# Fitting a helical minibinder to a bacterial DNA polymerase beta protein

The site on this bacterial DNA polymerase beta protein posed a mixed chemical problem: its helices displayed leucines and isoleucines beside charged and polar side chains. A binder had to cover the greasy surface without leaving buried charges unpaired.

Target sequence, possibly a single domain: MIRLNSAQQNKLKKAGVIALFLFGSKALGVDGPLSDTDIAILLDKKVPEDQIFRKSVDYEYFISNLFPKIKDIEVTLLNNAPIGLQTTILREGKLLFCADYQKLADFREKTIILACDLLPFIQYHQQNFLNRFYANTT

Starting minibinder, 67 residues: NSYFANAKNPNEFLDMMEDLLLDLIEDVIELRIKAGDPEALERARELQRRLKREFREAREERRRAAA

Structure prediction before any mutation:
Amino acid sequence: MIRLNSAQQNKLKKAGVIALFLFGSKALGVDGPLSDTDIAILLDKKVPEDQIFRKSVDYEYFISNLFPKIKDIEVTLLNNAPIGLQTTILREGKLLFCADYQKLADFREKTIILACDLLPFIQYHQQNFLNRFYANTT
Amino acid sequence: NSYFANAKNPNEFLDMMEDLLLDLIEDVIELRIKAGDPEALERARELQRRLKREFREAREERRRAAA
């Protein structure tokens, strides 16, 4: 289990990280020797769309330096992820750090409400919706 | 892949999505309790009650339409 000391937690807070999740194969316990370590971060401010790539690289470097014993870290900006990935990470991810329970609860609630608003369209547009619901950010 | 990849048809996908959302609202309630915000907690419990009712009704309608 990944555990954070006080110095790591303070650095996350100062970087504007509200919450940190482990997700993907390592969180589900089905990882292999070549599996990446998938980390999702919830930021206090959503990154503008034209900055997503640069910020993803910056935060990936920051997180990798924060956990020098963990190799092959990939970072997902949870605020900007597609709704299907957001709900999956919130459901299956393991919470490693939380700076603000209210803001995490706010984000979960917003995600629930948004997902609920999409339910009526799923049956009518299922194939196209599933592609968009799981659309990658790459 | 993800939780939804095992859905075999649109109705099963909707059922699984609704179950996931009910799990997520439980997590919200736990966080609101930890945060000690009674108004936010009551809002979350109201949302939970509303979703439980709406999903029950939606599932019954889907079953009738499929019959």

All structures were computed, and every effect on binding was judged from a prediction of the interface, not measured. Each mutant was built on and compared with the baseline, the best design up to that point.

## 1. F4P, P10I, R59Q

The mutant carrying F4P, P10I and R59Q ranked far worse than the starting design. Binder position 4 lost its packing against target Phe133, and position 10 shifted from target Gln126 to Ile122. Position 59 made no lasting contact either way. Proline may have disturbed the first helix, but its effect was not isolated.

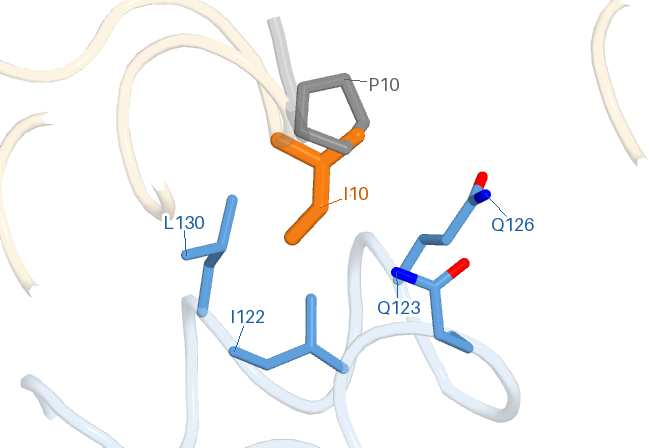
P10I with target Ile122, Gln126 and Leu130; old side chains are gray, new ones orange and target residues blue. These views use one predicted model apiece and draw its polar contacts as dashes; only those that persist from model to model count as bonds in the text.

## 2. L24I

With L24I, the modelled interface improved, and this became the baseline. In the binder's second helix, Leu24 had touched target Leu90 and Ile112; isoleucine kept both and added Thr87 and Arg108. The two side chains are the same size, so branching nearer the backbone probably suited the pocket's shape.

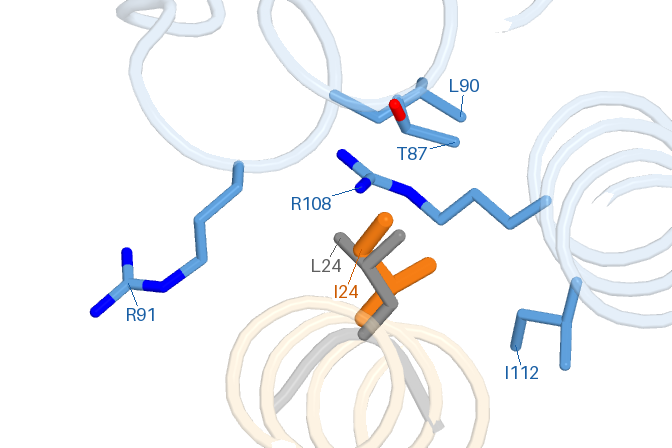
L24I among target Thr87, Leu90, Arg108 and Ile112.

## 3. R32L, K34R, L51E

Together, R32L, K34R and L51E were expected to hurt badly. The mutant could not be placed reliably on the target, leaving its contacts unknown. Leucine could not have reproduced binder Arg32's salt bridges to target Asp106 and Glu109, one possible cause.

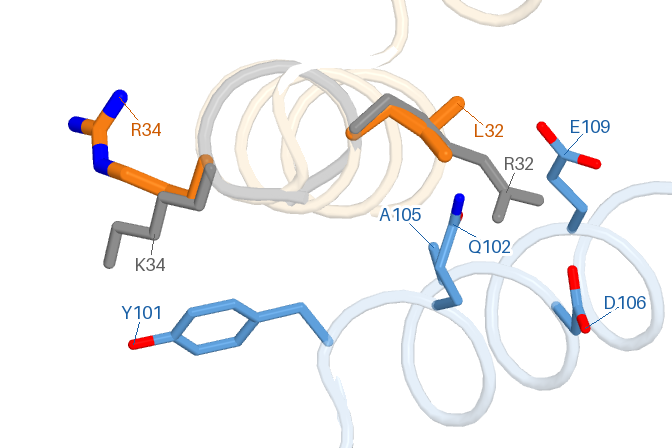
R32L and K34R overlaid on the baseline pose, near target Tyr101, Asp106 and Glu109.

## 4. M17F

M17F left the ranking about level and was not kept. Binder Met17 had rested on target Leu119, and the ring also reached Ala115 and Ile122. The wider hydrophobic contact brought no predicted benefit.

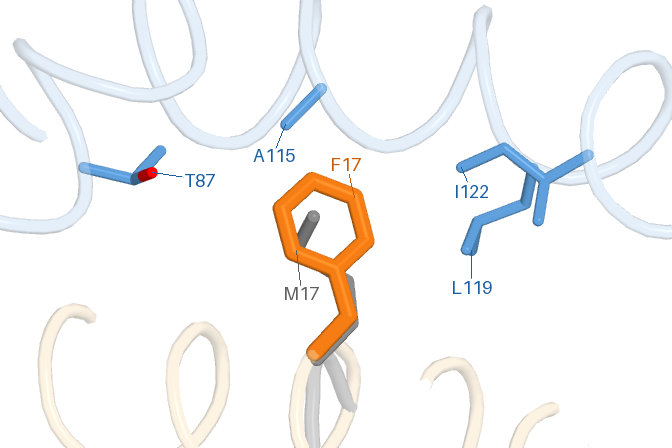
M17F beside target Ala115, Leu119 and Ile122.

## 5. F13Y, M17I, I24V

The modelled interface deteriorated with F13Y, M17I and I24V. Binder Tyr13 traded target Gln126 for Leu130 and Tyr134, binder Ile17 added target Phe133, and binder Val24 exchanged target Thr87 for Arg91. Valine may have underfilled the pocket, though either companion change could have been responsible.

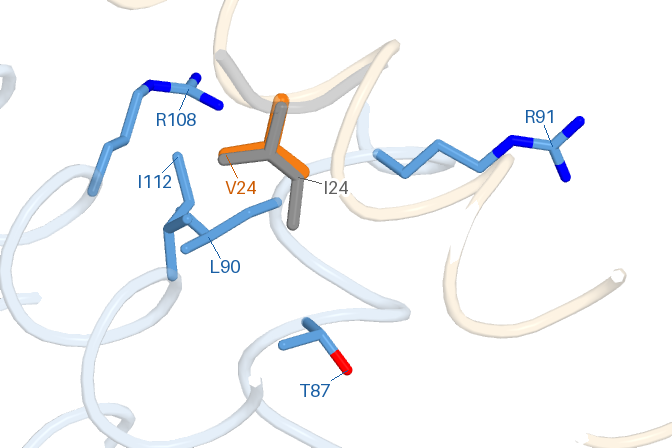
I24V with target Thr87, Leu90, Arg91 and Ile112.

## 6. L21F, A44F, L51Y

Combining L21F, A44F and L51Y gave a much worse ranking. Binder Phe21 added target Cys116 to its contacts with Ile112 and Ala115, while the new rings on the third helix found no stable target partner. Binder Arg32 lost its hydrogen bond to the backbone of target Gln102, suggesting that the bulk had shifted the helices.

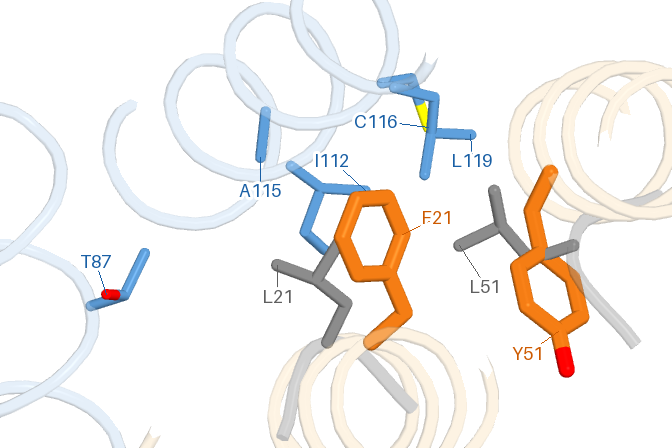
L21F and L51Y near target Ile112, Ala115 and Cys116.

## 7. L21M, K34R, F55R

L21M, K34R and F55R made the modelled interface deteriorate sharply. Binder Met21 extended to target Cys116 and Leu119, but position 34 let go of target Tyr101, and position 55 of target Leu119. Losing that packing may have outweighed anything methionine offered.

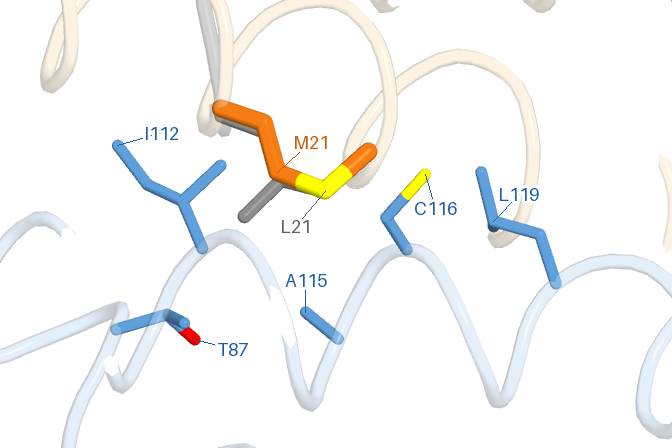
L21M alongside target Ile112, Ala115, Cys116 and Leu119.

## 8. L20Q

L20Q was expected to make little difference, and the baseline stood. Binder Leu20 had lain against target Thr87 and Arg91, whereas glutamine touched only Arg91. This position apparently tolerated a polar side chain.

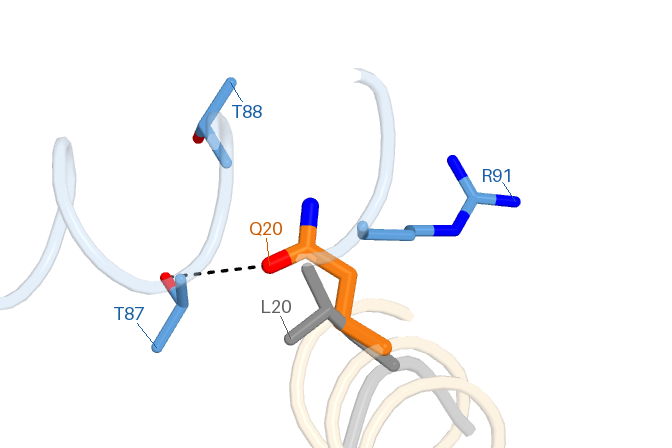
L20Q next to target Thr87, Thr88 and Arg91.

## 9. N6Q, L20Q, L31D

The mutant with N6Q, L20Q and L31D ranked better, and all three changes entered the baseline. Binder Asp31 retained leucine's contacts with target Tyr101, Leu104 and Ala105 and formed a salt bridge to target Arg108, already paired with binder Asp27. Binder Gln20 now hydrogen-bonded to target Thr87, while position 6 stayed off the interface. Since L20Q alone had been neutral, the new charge pair was the likeliest explanation, although L31D was not tested separately.

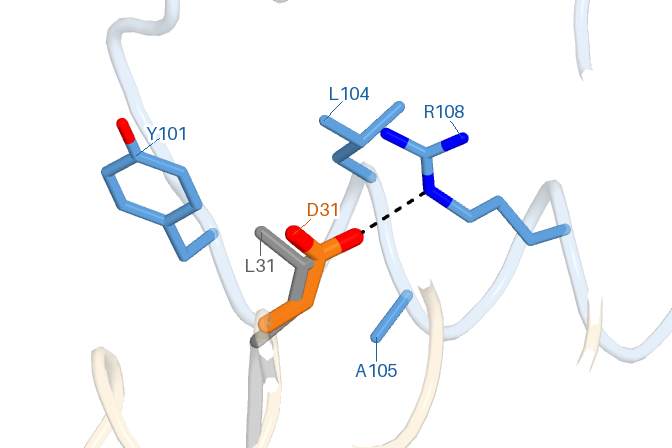
L31D among target Tyr101, Leu104, Ala105 and Arg108.

## 10. D15N, M17F, R32Y

D15N, M17F and R32Y together ranked about even with the new baseline and were not adopted. Binder Tyr32 replaced the salt bridges to target Asp106 and Glu109 with hydrogen bonds, and binder Arg43 paired with that glutamate. Binder Phe17 again spread over target Ala115, Leu119 and Ile122, while position 15 made no persistent contact. Gains and losses may have cancelled.

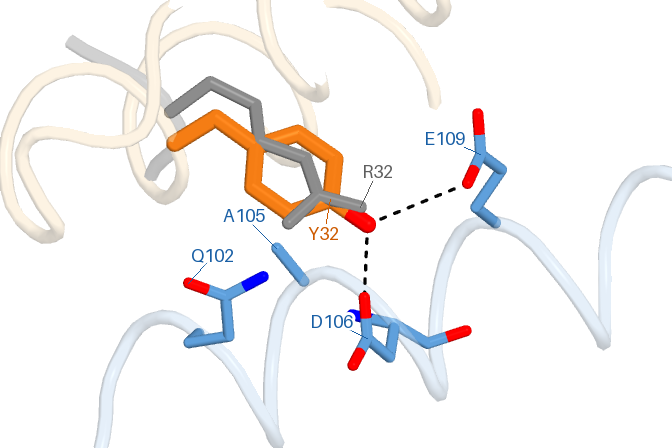
R32Y with target Gln102, Ala105, Asp106 and Glu109.

## 11. I25L, R32Y, R56A

The combination of I25L, R32Y and R56A was expected to hurt considerably. Binder Tyr32 again offered hydrogen bonds in place of salt bridges. Position 25 stayed on target Ile112, and position 56 remained outside the interface. Binder Pro10 lost target Gln126, but the contacts did not explain the size of the drop.

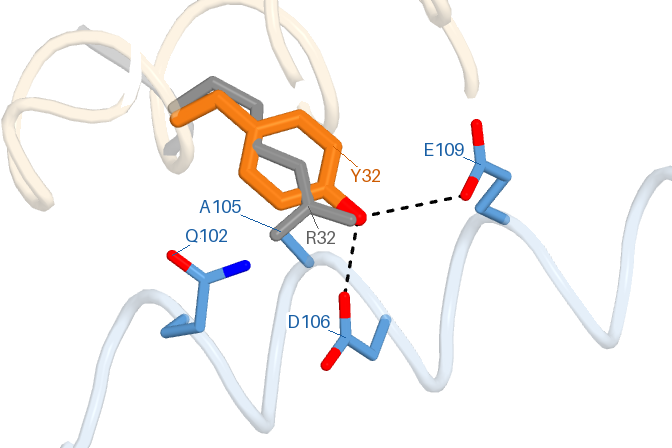
R32Y beside target Gln102, Asp106 and Glu109.

## 12. R32Y

On its own, R32Y ranked worse. Tyrosine's hydrogen bonds to target Asp106 and Glu109 apparently could not replace arginine's charge, even with binder Arg43 bridging to the glutamate. This suggested that D15N, M17F or both had offset a cost in mutant 10.

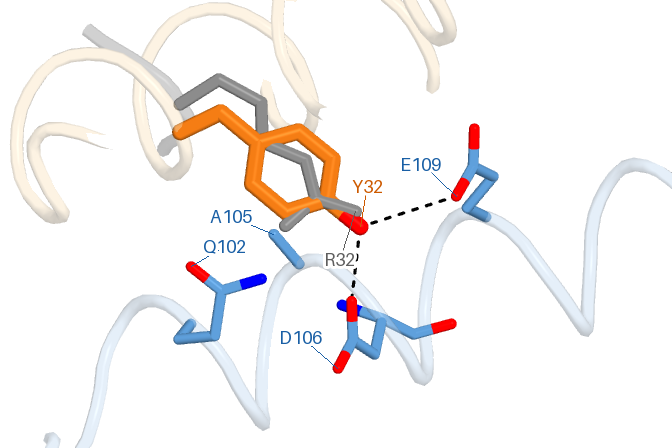
R32Y near target Ala105, Asp106 and Glu109.

## 13. Q48N

The modelled interface was no better or worse with Q48N, which was set aside. Neither amide at this third-helix position engaged the target consistently, so shortening it probably mattered little.

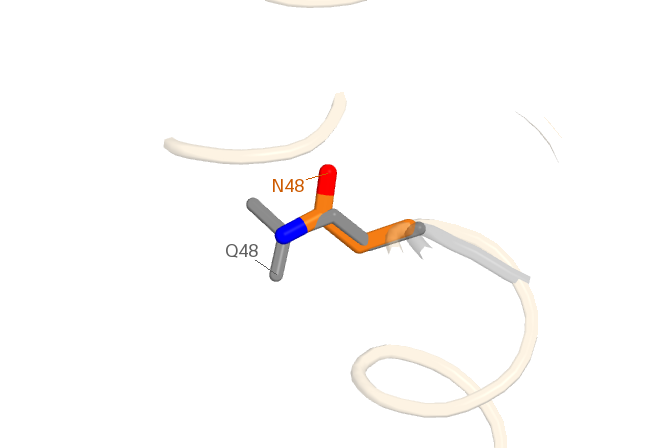
Q48N, with no target residue near enough to draw.

## 14. Y3F, P10R, R32Q

Y3F, P10R and R32Q were jointly expected to hurt. Binder Gln32 hydrogen-bonded to target Gln102 but gave up the salt bridges. Binder Arg10 kept target Gln126 and lost Leu130, while position 3 only grazed the target before and after. The missing charge at position 32 was again a plausible contributor.

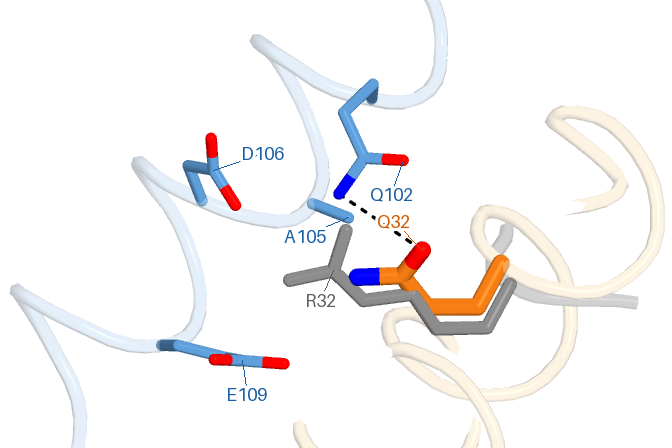
R32Q with target Gln102, Asp106 and Glu109.

## 15. I24F

I24F ranked far below the baseline. The ring kept contact with target Thr87, Leu90, Arg91 and Ile112 but lost Arg108. Binder Asp23 also lost its salt bridge to target Arg91, which hydrogen-bonded to binder Gln20 instead. Phenylalanine was probably too bulky to fit without rearranging the pocket's charged rim.

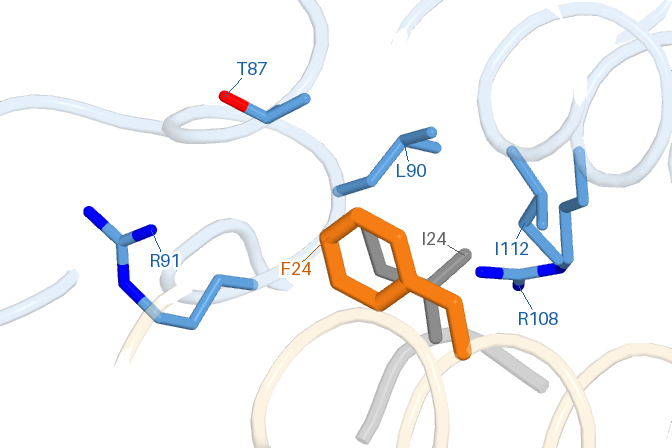
I24F among target Leu90, Arg91, Arg108 and Ile112.

## 16. L47M

L47M was expected neither to help nor to hurt, and was not carried forward. Binder Leu47, on the third helix, had lacked a lasting contact, whereas methionine reached target Glu109, Ile112 and Ile113. As with M17F, extra contact alone did not lift the ranking.

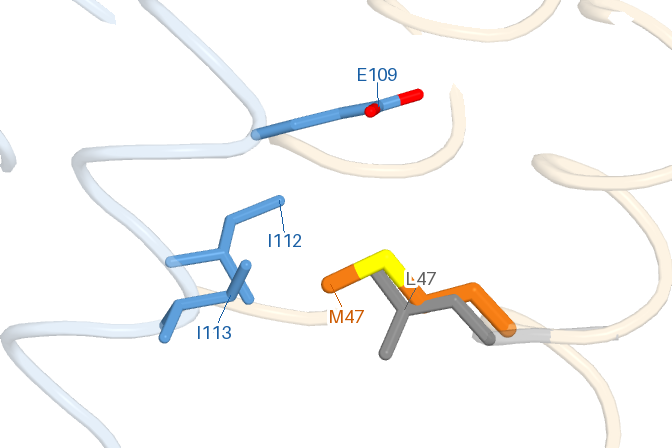
L47M alongside target Glu109, Ile112 and Ile113.

## 17. I25L

With I25L the ranking held steady, and the baseline was retained. Both isomers lay against target Ile112, so branching seemed less important here than at binder position 24. The steep fall of mutant 11, beyond that of R32Y alone, therefore pointed to R56A or an interplay among its changes.

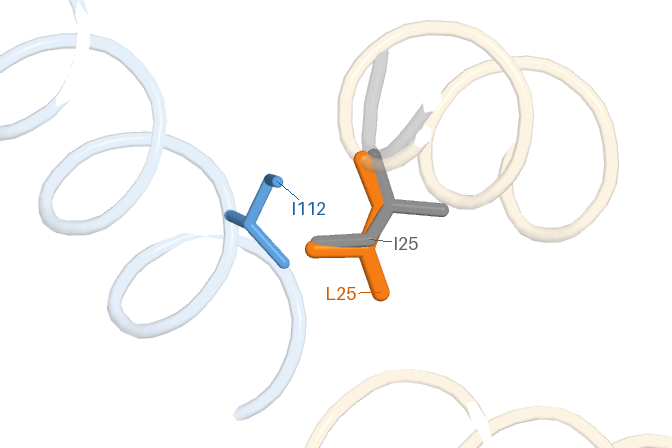
I25L next to target Ile112.

## 18. F13Y, L14A, R32F

Under F13Y, L14A and R32F, the modelled interface deteriorated. Binder Tyr13 stayed on target Ile122, but the short Ala14 no longer reached it, and binder Phe55 lost target Leu119. Binder Phe32 touched target Gln102 and Ala105 while offering the nearby acids neither charge nor hydrogen bonds. Thinner packing and lost charge pairing could both have contributed.

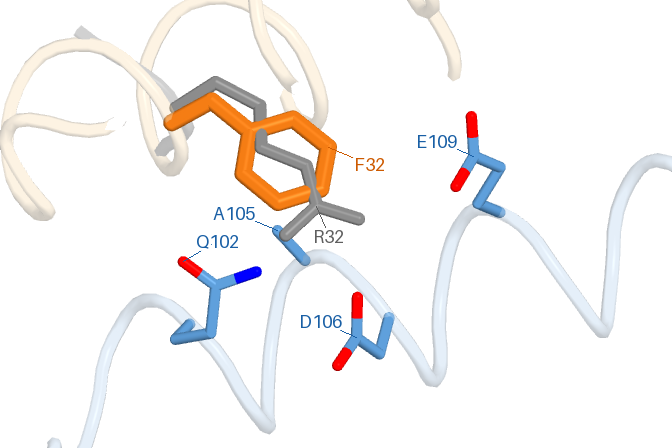
R32F with target Gln102, Ala105, Asp106 and Glu109.

## The resulting design

Mutant 9 was the best overall. It carried N6Q, L20Q, L24I and L31D, ranked better than the start, and had a confidently predicted interface.

Final sequence: NSYFAQAKNPNEFLDMMEDQLLDIIEDVIEDRIKAGDPEALERARELQRRLKREFREAREERRRAAA

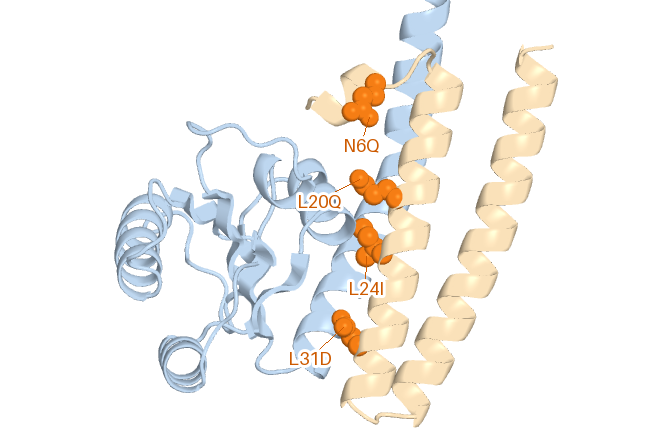
The final complex, with the target pale blue, the binder pale orange and side chains that differ from the start as orange spheres.

## What the predictions favored

The binder's second helix carried most of the interface. At position 24, the predictions favored a medium-sized, branched hydrophobic side chain against target Leu90 and Ile112: isoleucine ranked above leucine and far above phenylalanine. Around it they favored complementary charges, with binder Asp23 facing target Arg91, binder Asp27 and Asp31 facing target Arg108, and binder Arg32 facing target Asp106 and Glu109. Of these, only Arg32 was probed by a single change.

Binder Phe13, Leu14, Met17, Leu21 and Phe55 covered the hydrophobic strip formed by target Ala115, Leu119 and Ile122. Binder positions 17, 20, 25, 47 and 48 each tolerated a substitution, but added contact alone earned nothing. The predictions argued against an aromatic ring at position 24 and a neutral residue at position 32. Less certainly, since these came in combinations, they also disfavored proline at position 4, several added bulky rings, and stripping the packing from positions 14, 34 and 55.